Scientist: The target is a DUF4219 domain-containing protein from the spider Araneus ventricosus, possibly just one domain of it: MNMPAESSPFAFPKLDGSNYTSWKEDMKVVLMDRGCWSFIIEEDKPCPEQATEKEKFEYDWRKQRCYTTIYQGIERKFLPLIQHTTDGKEAWNILKTNFEPTSKARLAVLIDEFFEIKFNPEEETIGIFCKRVDEKKTQVKEAGFEIPELLISLQLIRRLPAEYVII

The starting binder is a nanobody, numbered sequentially along its chain: QVQLQESGGGLEQPGGSLRLSCATSGVTFRIAAMGWYRQAPGKQRELVATFRNGGFTGYADFVEGRFTISRDNAKNTVYLQMNGLRPEDTAVYYCHAYIDPPRGASLDEYWGQGTQVTVSS

Predicted starting complex, target first:
């Protein structure tokens, strides 16, 4: 039995693994409104020694608030990812590393281009064509996916010159 | 309107005990911390003890284990159990609260009117 999504204390759903991009932007706004966003984006700055006792307490409280705000915004199954720290910046970066999507749109474009490469016998040799296919394979690999050798072979075979024989 | 009301002060002998209470009213937001401060005549107000969310407590060095702060969450009341009282503990004791507002980067701060503790030599 699938359990329903966890109730969120915010006006947006908790991080559930499928919603990182929207969750990130909504949580950023909450952290800004609570005075916590600077801990995420700035280098660590200690509280000034000249600060009043209230300012020192508010600095500590705000730093803790950053972490607890993030903690409250993620589903329970992900708490083990950040439970070892109480630092909001560290927690934020852990969630980014685990949930930020790869550039899937770029990968999809590159894969599509790989399968659309065509042999142009009036402009290139078979050797040059194979090099173009191999160069695109390398681009796809650099974008995070290694095309299986079977698919490379099939692309070469289906594009070779039957379409340029008589008719 | 947020109000803090202290009670339990009075006159005591050295080595005696007092229990201070601070009741809150008018609180619509989360209390981030409560605590006790004291001010003796001619001296600056100084921290005695704090109770933060999560059950964390802190004490000034001069407390030397003699005082204990506790909180009744159901009543939004904080207590200071004062044992082993000394003449140097004579002061006005103030209840203090930080309230965590739903918006903004600063805590709202509130003080009680104070309760006199006198320890006769």
């Amino acid at each position: 039995m699938n359990m329903p999504a966890e109730s969120s204390p915010f006006a947006f759903p908790k991080l559930d693994g499928s919603n990182y991009t929207s969750w990130k932007e909504d949580m950023k706004v909450v952290l800004m409104d609570r005075g916590c966003w600077s801990f995420i984006i700035e280098e660590d700055k200690p509280c000034p020694e000249q600060a009043t006792e209230k300012e020192k307490f508010e600095y500590d409280w705000r730093k803790q608030r950053c972490y607890t705000t993030i903690y409250q915004g993620i589903e329970r199954k992900f708490l083990p990812l950040i439970q070892h720290t109480t630092d909001g910046k560290e927690a934020w970066n852990i969630l980014k590393t685990n949930f930020e999507p790869t550039s899937k749109a770029r990968l999809a474009v590159l894969i599509d281009e790989f399968f659309e490469i065509k042999f142009n016998p009036e402009e290139e040799t078979i050797g040059i064509f194979c090099k173009r296919v191999d160069e695109k394979k390398t681009q796809v690999k650099e974008a995070g996916f290694e095309i299986p050798e079977l698919l490379i072979s099939l692309q070469l075979i289906r594009r070779l010159p039957a379409e340029y024989v008589i008719i | 309107q947020v109000q803090l009301q202290e009670s339990g002060g009075g006159l005591e002998q050295p080595g005696g005990s007092l229990r201070l209470s601070c009741a809150t009213s008018g609180v619509t937001f989360r209390i981030a911390a409560m605590g006790w401060y004291r001010q003796a005549p001619g001296k600056q107000r100084e921290l005695v003890a704090t109770f933060r969310n999560g059950g964390f407590t802190g004490y000034a060095d001069f407390v030397e284990g003699r005082f204990t702060i506790s909180r009744d969450n159901a009543k939004n009341t904080v207590y200071l159990q004062m044992n082993g009282l000394r003449p140097e503990d004579t002061a006005v004791y103030y209840c203090h609260a930080y309230i965590d507002p739903p918006r903004g980067a600063s805590l709202d701060e509130y003080w009680g009117q104070g309760t006199q503790v006198t320890v006769s030599s």

How does it sit on the target?

Colleague: It has no reliable predicted position there. All the structures and binding effects we discuss, however plausible, are computed rather than measured.

Scientist: Take Y98I in the binder's CDR3, where the tyrosine has no dependable contacts. True or false: it would boost affinity.

Colleague: False; predicted affinity goes down. This candidate has no settled pose either, so contacts can't explain why. We keep the starting design.

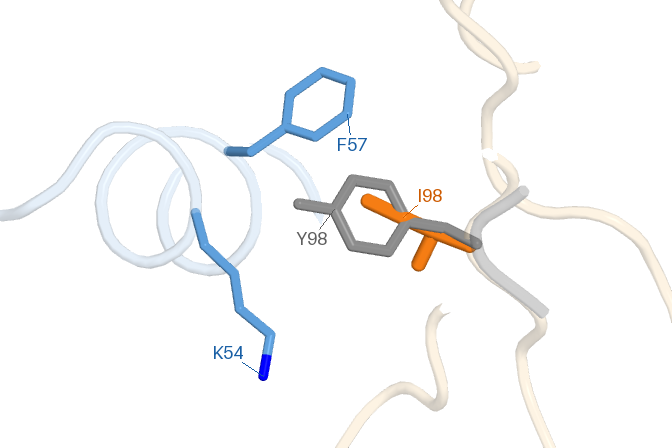
Y98I near target K54 and F57, with the old side chain gray, the new one orange and target residues blue, as in all the close-ups. The close-ups each come from a single predicted structure, whose polar contacts are dashed; the discussion ignores those that don't recur across predictions.

Scientist: A32 in CDR1 also lacks a known partner. Would A32E hurt the binder's grip?

Colleague: No, it is predicted to improve it. A pose emerges, with E32 against F57 and W61 on a target helix. The longer side chain may reach aromatic rings that alanine cannot. This becomes the running best.

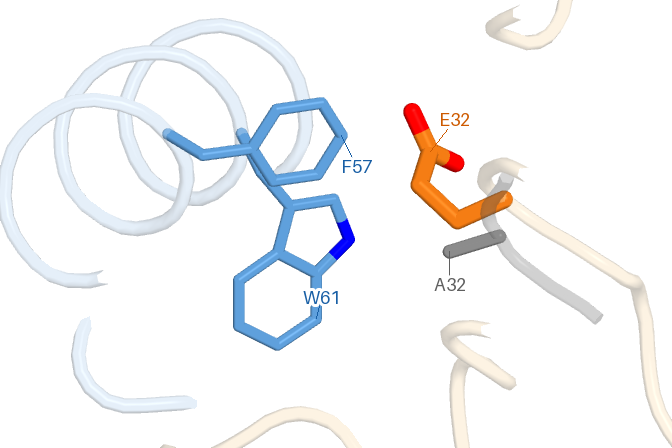
A32E with target F57 and W61.

Scientist: In that design, CDR1's A33 rests on target F57, and CDR3's R103 forms a salt bridge with target D33. How does A33P+R103N affect the favourability of binding?

Colleague: It drops sharply in the prediction, and the pose becomes uncertain. Proline may distort CDR1, and asparagine cannot form the salt bridge, but the two effects aren't separable.

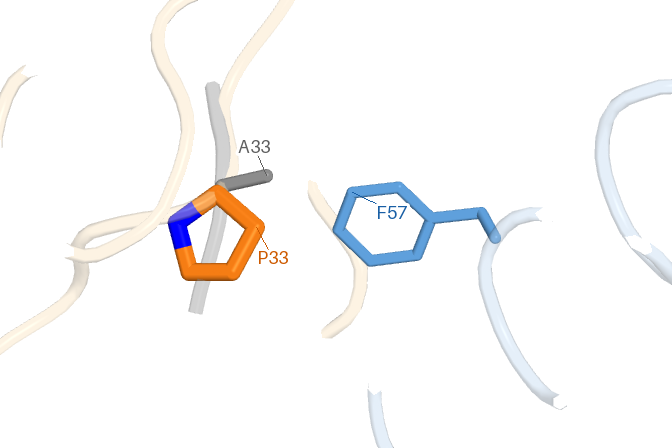
A33P overlaid on the earlier pose, beside target F57.

Scientist: In CDR3, D100 packs against and hydrogen-bonds to target W61, and forms a salt bridge with R65. G104's backbone bonds to target D33 and R65. Say whether D100M+G104R raises binding.

Colleague: It doesn't; predicted binding falls steeply, with no dependable pose. Methionine gives up aspartate's polar interactions, while arginine may crowd a close backbone approach. Either could be responsible.

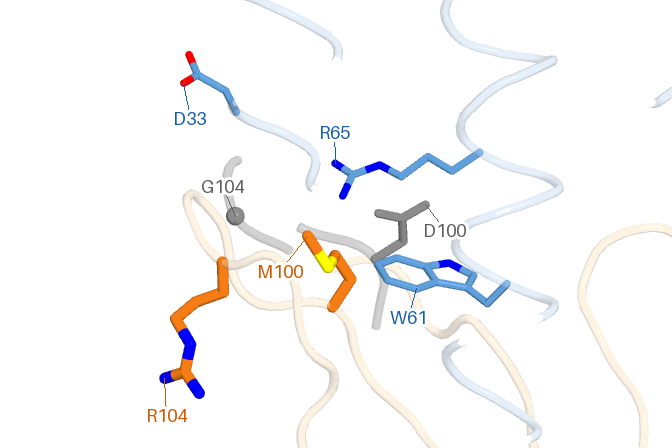
D100M+G104R with target D33, W61 and R65.

Scientist: Following R103G alone, at the arginine paired with target D33, how does the binder compare with the running best?

Colleague: It is predicted to bind comparably. Glycine only grazes D33. Binder D100, P101 and G104 each lose a hydrogen bond, while L107's backbone gains one to target K54. The salt bridge seems dispensable here, but the replacement isn't kept.

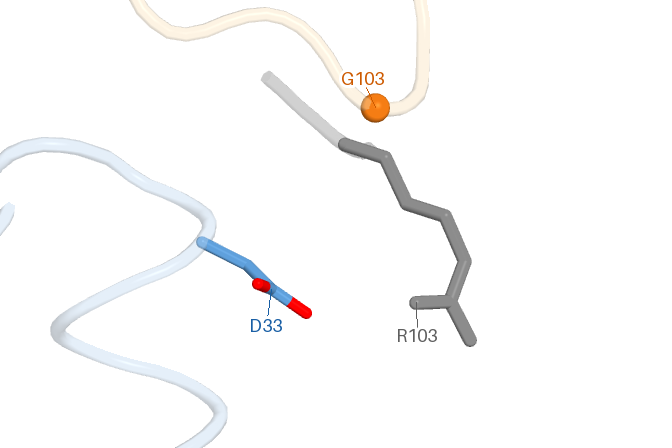
R103G with target D33.

Scientist: CDR2's R52 lies against target F57, and Y98 against K54 and F57. CDR3's L107 packs against target F57, E58 and W61, with a backbone bond to E58. True or false: R52L+Y98A+L107I would boost affinity.

Colleague: False; computed affinity goes down a long way, and no clear pose remains. All three residues border F57, so its surroundings are probably disrupted, though no single replacement can be blamed.

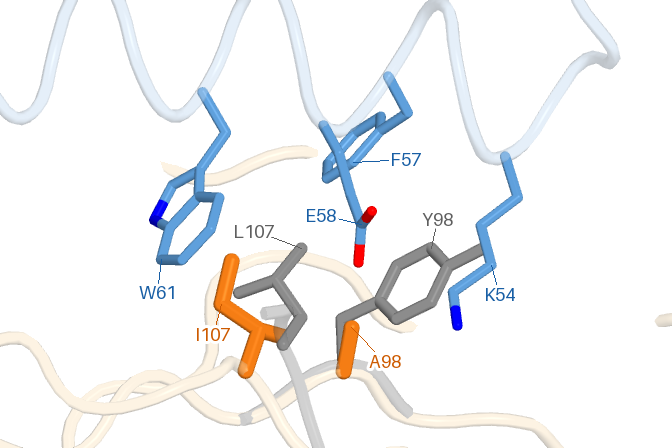
Y98A and L107I overlaid on the earlier pose, with target K54, F57, E58 and W61.

Scientist: Would L107V alone, at that leucine spanning target F57, E58 and W61, hurt the grip?

Colleague: Yes, it is expected to weaken binding greatly, and the pose is no longer reliable. Valine is shorter and branches next to the backbone, as isoleucine also does. That suggests this patch needs leucine's shape as well as its hydrophobicity.

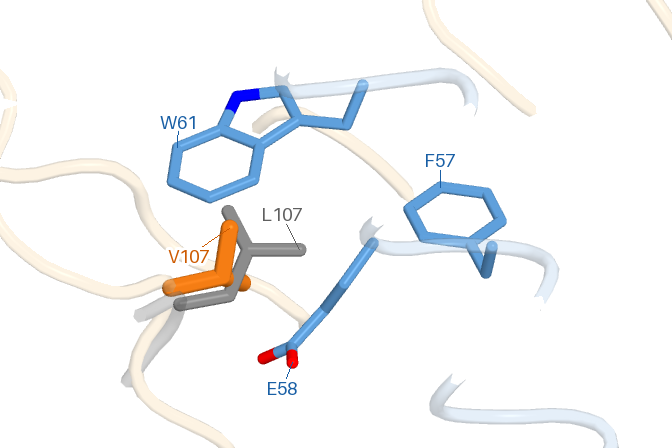
L107V overlaid on the earlier pose, with target F57, E58 and W61.

Scientist: Binder A33 contacts target F57, while CDR3's P102 just brushes R34 and R65. What does A33W+P102E do to the favourability of binding?

Colleague: It goes far down in the prediction, leaving no convincing pose. Tryptophan may be too large for alanine's space, or losing proline may loosen the loop.

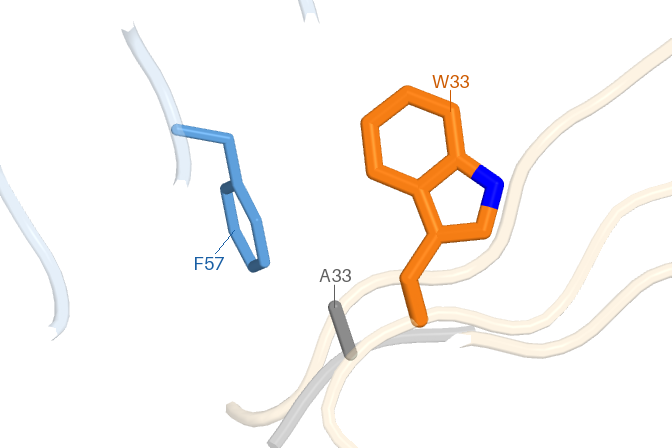
A33W beside target F57.

Scientist: Back to R52, against target F57. Say whether R52Y raises binding.

Colleague: It doesn't; predicted binding is about flat. Tyrosine also packs against F57, and binder E32 gains a hydrogen bond to W61. However, D100 loses its W61 packing, and both D100 and P101 lose their links to target R65. Position 52 apparently needs no positive charge. The running best still carries only A32E.

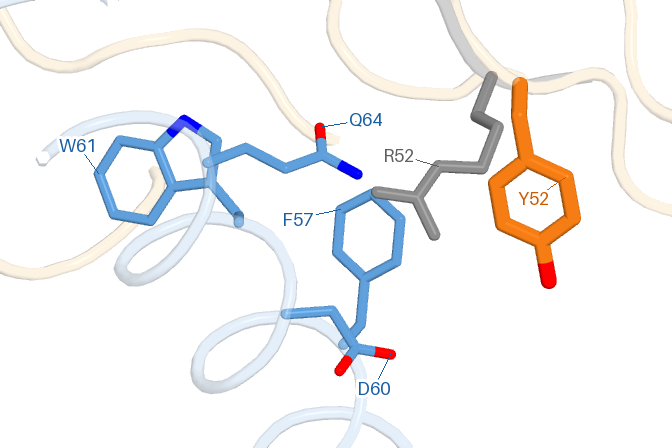
R52Y with target F57, D60, W61 and Q64.

Scientist: CDR2's G54 has no persistent target contact, and CDR3's A105 bonds through its backbone to target R62. Following G54D+A105P, how does the binder compare?

Colleague: It is predicted to bind better than the running best, and both replacements carry forward. Binder D54 still has no lasting partner, and P105 keeps the R62 bond, so the contacts don't explain the gain. Proline might hold the loop in a suitable shape, but its effect isn't isolated.

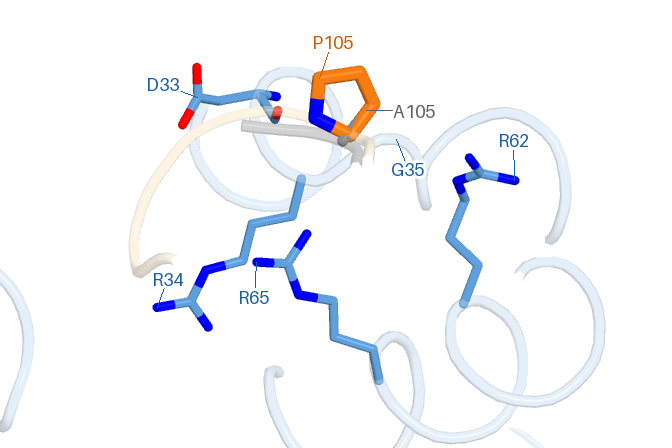
A105P with target D33, R34, G35, R62 and R65.

Scientist: R52 lies against target F57, CDR2's G58 makes no regular contact, and CDR3's S106 skims target E58, W61 and R62. True or false: R52I+G58K+S106T would boost affinity.

Colleague: True, predicted affinity goes up, giving a new running best. I52 keeps the F57 contact, binder K58 finds no steady partner, and T106 packs against target E58. Binder P101 now lies against W61, and L107 gains a backbone bond to K54. D100 loses its W61 packing, and D100 and P101 lose their R65 links. Closer packing along the helix may outweigh those losses, though the credit belongs to the set.

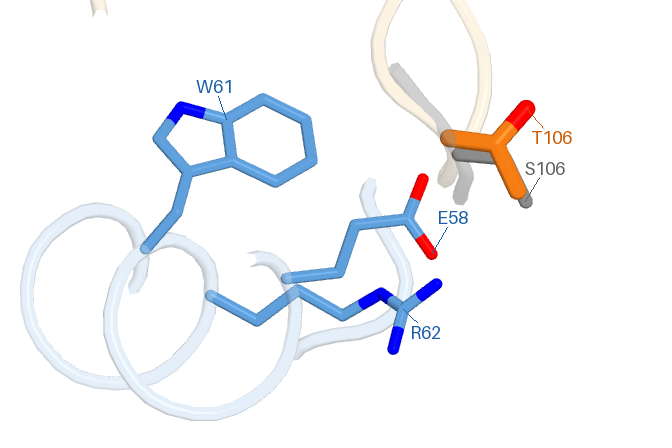
S106T with target E58, W61 and R62.

Scientist: E32 lies across target F57 and W61. In CDR3, R103 now only grazes target D33, and E109 grazes K54. Would E32I+R103N+E109D hurt the grip?

Colleague: Yes, predicted binding is much weaker, with no trustworthy pose. Isoleucine may fit the rings less well than flexible glutamate, but the other replacements could contribute.

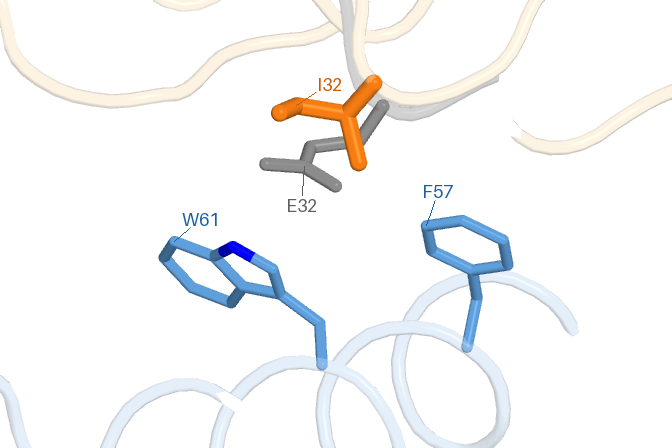
E32I overlaid on the earlier pose, with target F57 and W61.

Scientist: With E32 on those same rings and T106 against target E58, how does E32S+T106D affect the favourability of binding?

Colleague: It goes down in the prediction. S32 still contacts F57 but trades W61 packing for a hydrogen bond. D106 forms a salt bridge with target R62, yet sits near the like-charged E58. Binder D100 regains W61 packing, while L107 loses its K54 bond. Repulsion and reduced packing at position 32 are both plausible costs.

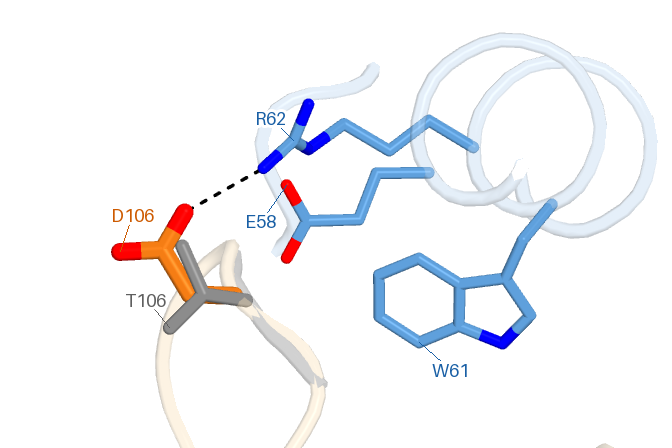
T106D with target E58, W61 and R62.

Scientist: R103 has only that light contact with target D33. Say whether R103G raises binding in this background.

Colleague: It doesn't; this time it lowers predicted binding. G103 brushes target D33 and R65. Binder D100 regains W61 packing and its R65 salt bridge but loses its W61 hydrogen bond. P101 comes off W61, and G104 loses a backbone bond to D33. Glycine may let the loop shift in both backgrounds, at a net cost only in this one.

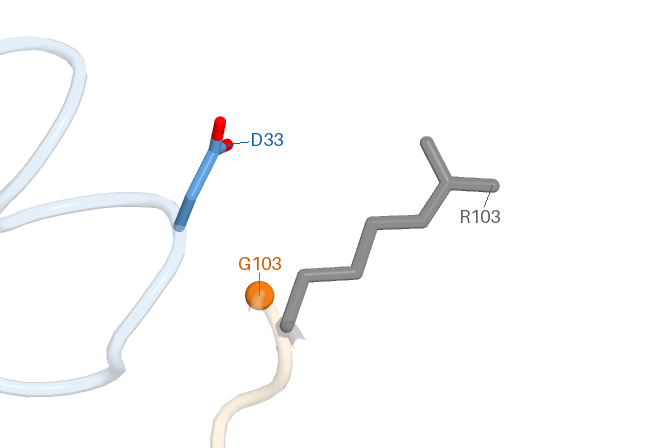
R103G with target D33.

Scientist: Binder A33 rests on target F57, and CDR3's P101 on W61. Following A33G+P101E, how does the binder compare with the running best?

Colleague: It is expected to bind far worse. G33 hardly reaches F57, and E101 has no stable contact. D100 and G104 change contacts just as in the previous candidate. Uncovering both aromatic rings is a likely cause.

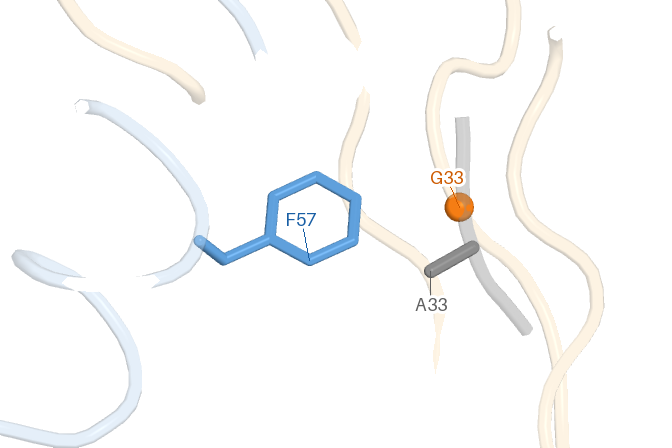
A33G beside target F57.

Scientist: P105's backbone bonds to target R62, and T106 lies against E58. True or false: P105L+T106Y would boost affinity.

Colleague: False; modelled affinity drops heavily. L105 keeps the R62 bond and adds packing against target R34, while Y106 still contacts E58. But D100 and G104 undergo that same shift, and P101 leaves W61. The bulkier pair may displace the loop despite making good local contacts.

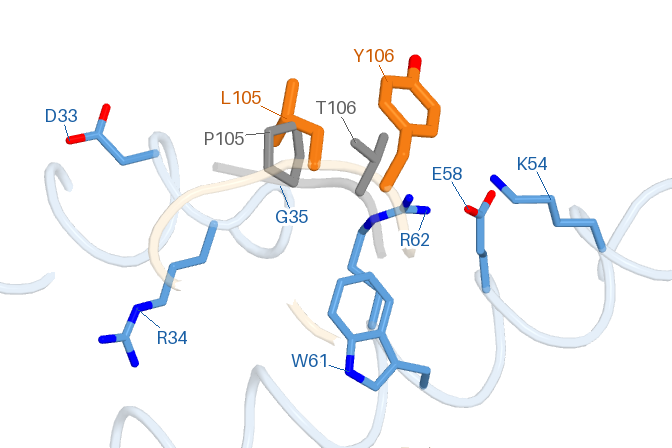
P105L+T106Y with target D33, R34, G35, K54, E58, W61 and R62.

Scientist: Y98 packs against target K54 and F57, P105 bonds to R62, and E109 brushes K54. Would Y98K+P105K+E109D hurt the grip?

Colleague: Yes, predicted binding weakens greatly, and the pose becomes unresolved. An aromatic contact is removed and lysines land near the positive target residues K54 and R62, any of which could matter.

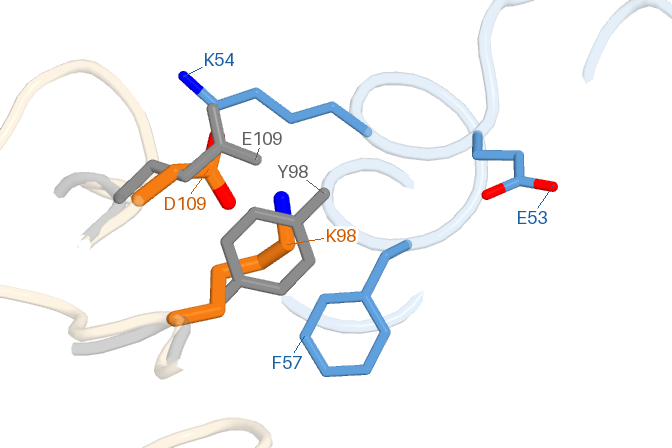
Y98K and E109D overlaid on the earlier pose, with target E53, K54 and F57.

Scientist: Which design comes out best overall?

Colleague: The one carrying A32E+R52I+G54D+G58K+A105P+S106T. It is predicted to bind far better than the start, with moderate confidence in the interface. Its sequence is: QVQLQESGGGLEQPGGSLRLSCATSGVTFRIEAMGWYRQAPGKQRELVATFINDGFTKYADFVEGRFTISRDNAKNTVYLQMNGLRPEDTAVYYCHAYIDPPRGPTLDEYWGQGTQVTVSS

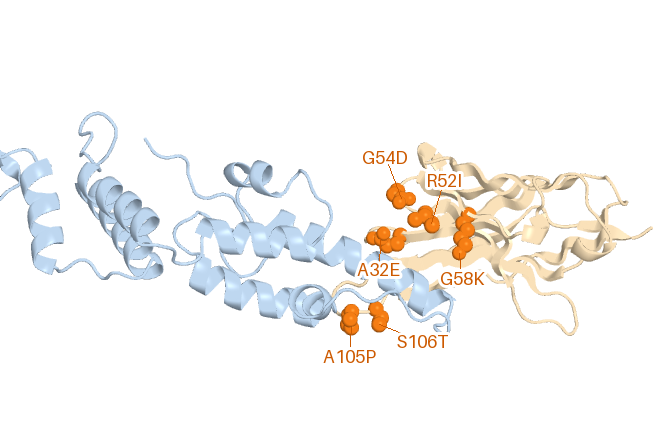
The whole final complex, with the target pale blue, the binder pale orange and side chains that differ from the start as orange spheres.

Scientist: So what does this target want from a binder?

Colleague: The predictions favor close packing around its helical F57 and W61. Binder E32, A33, I52, Y98 and L107 surround F57, while E32, P101 and L107 cover W61, which also hydrogen-bonds to D100. Glutamate at 32 and leucine at 107 have the clearest support, each from a single replacement. Position 52 tolerates varied side chains with some nonpolar surface. Combined replacements suggest keeping 33 small, 98 aromatic, 101 proline and 106 compact and uncharged.

They also favor a CDR3 shaped to make backbone hydrogen bonds, from G104 to target D33 and R65, P105 to R62, and L107 to K54 and E58. What they suggest avoiding is valine at 107, glycine at 103 in the final loop and, less certainly, bulk at 104 to 106, negative charge beside target E58, or positive charge beside target K54 and R62.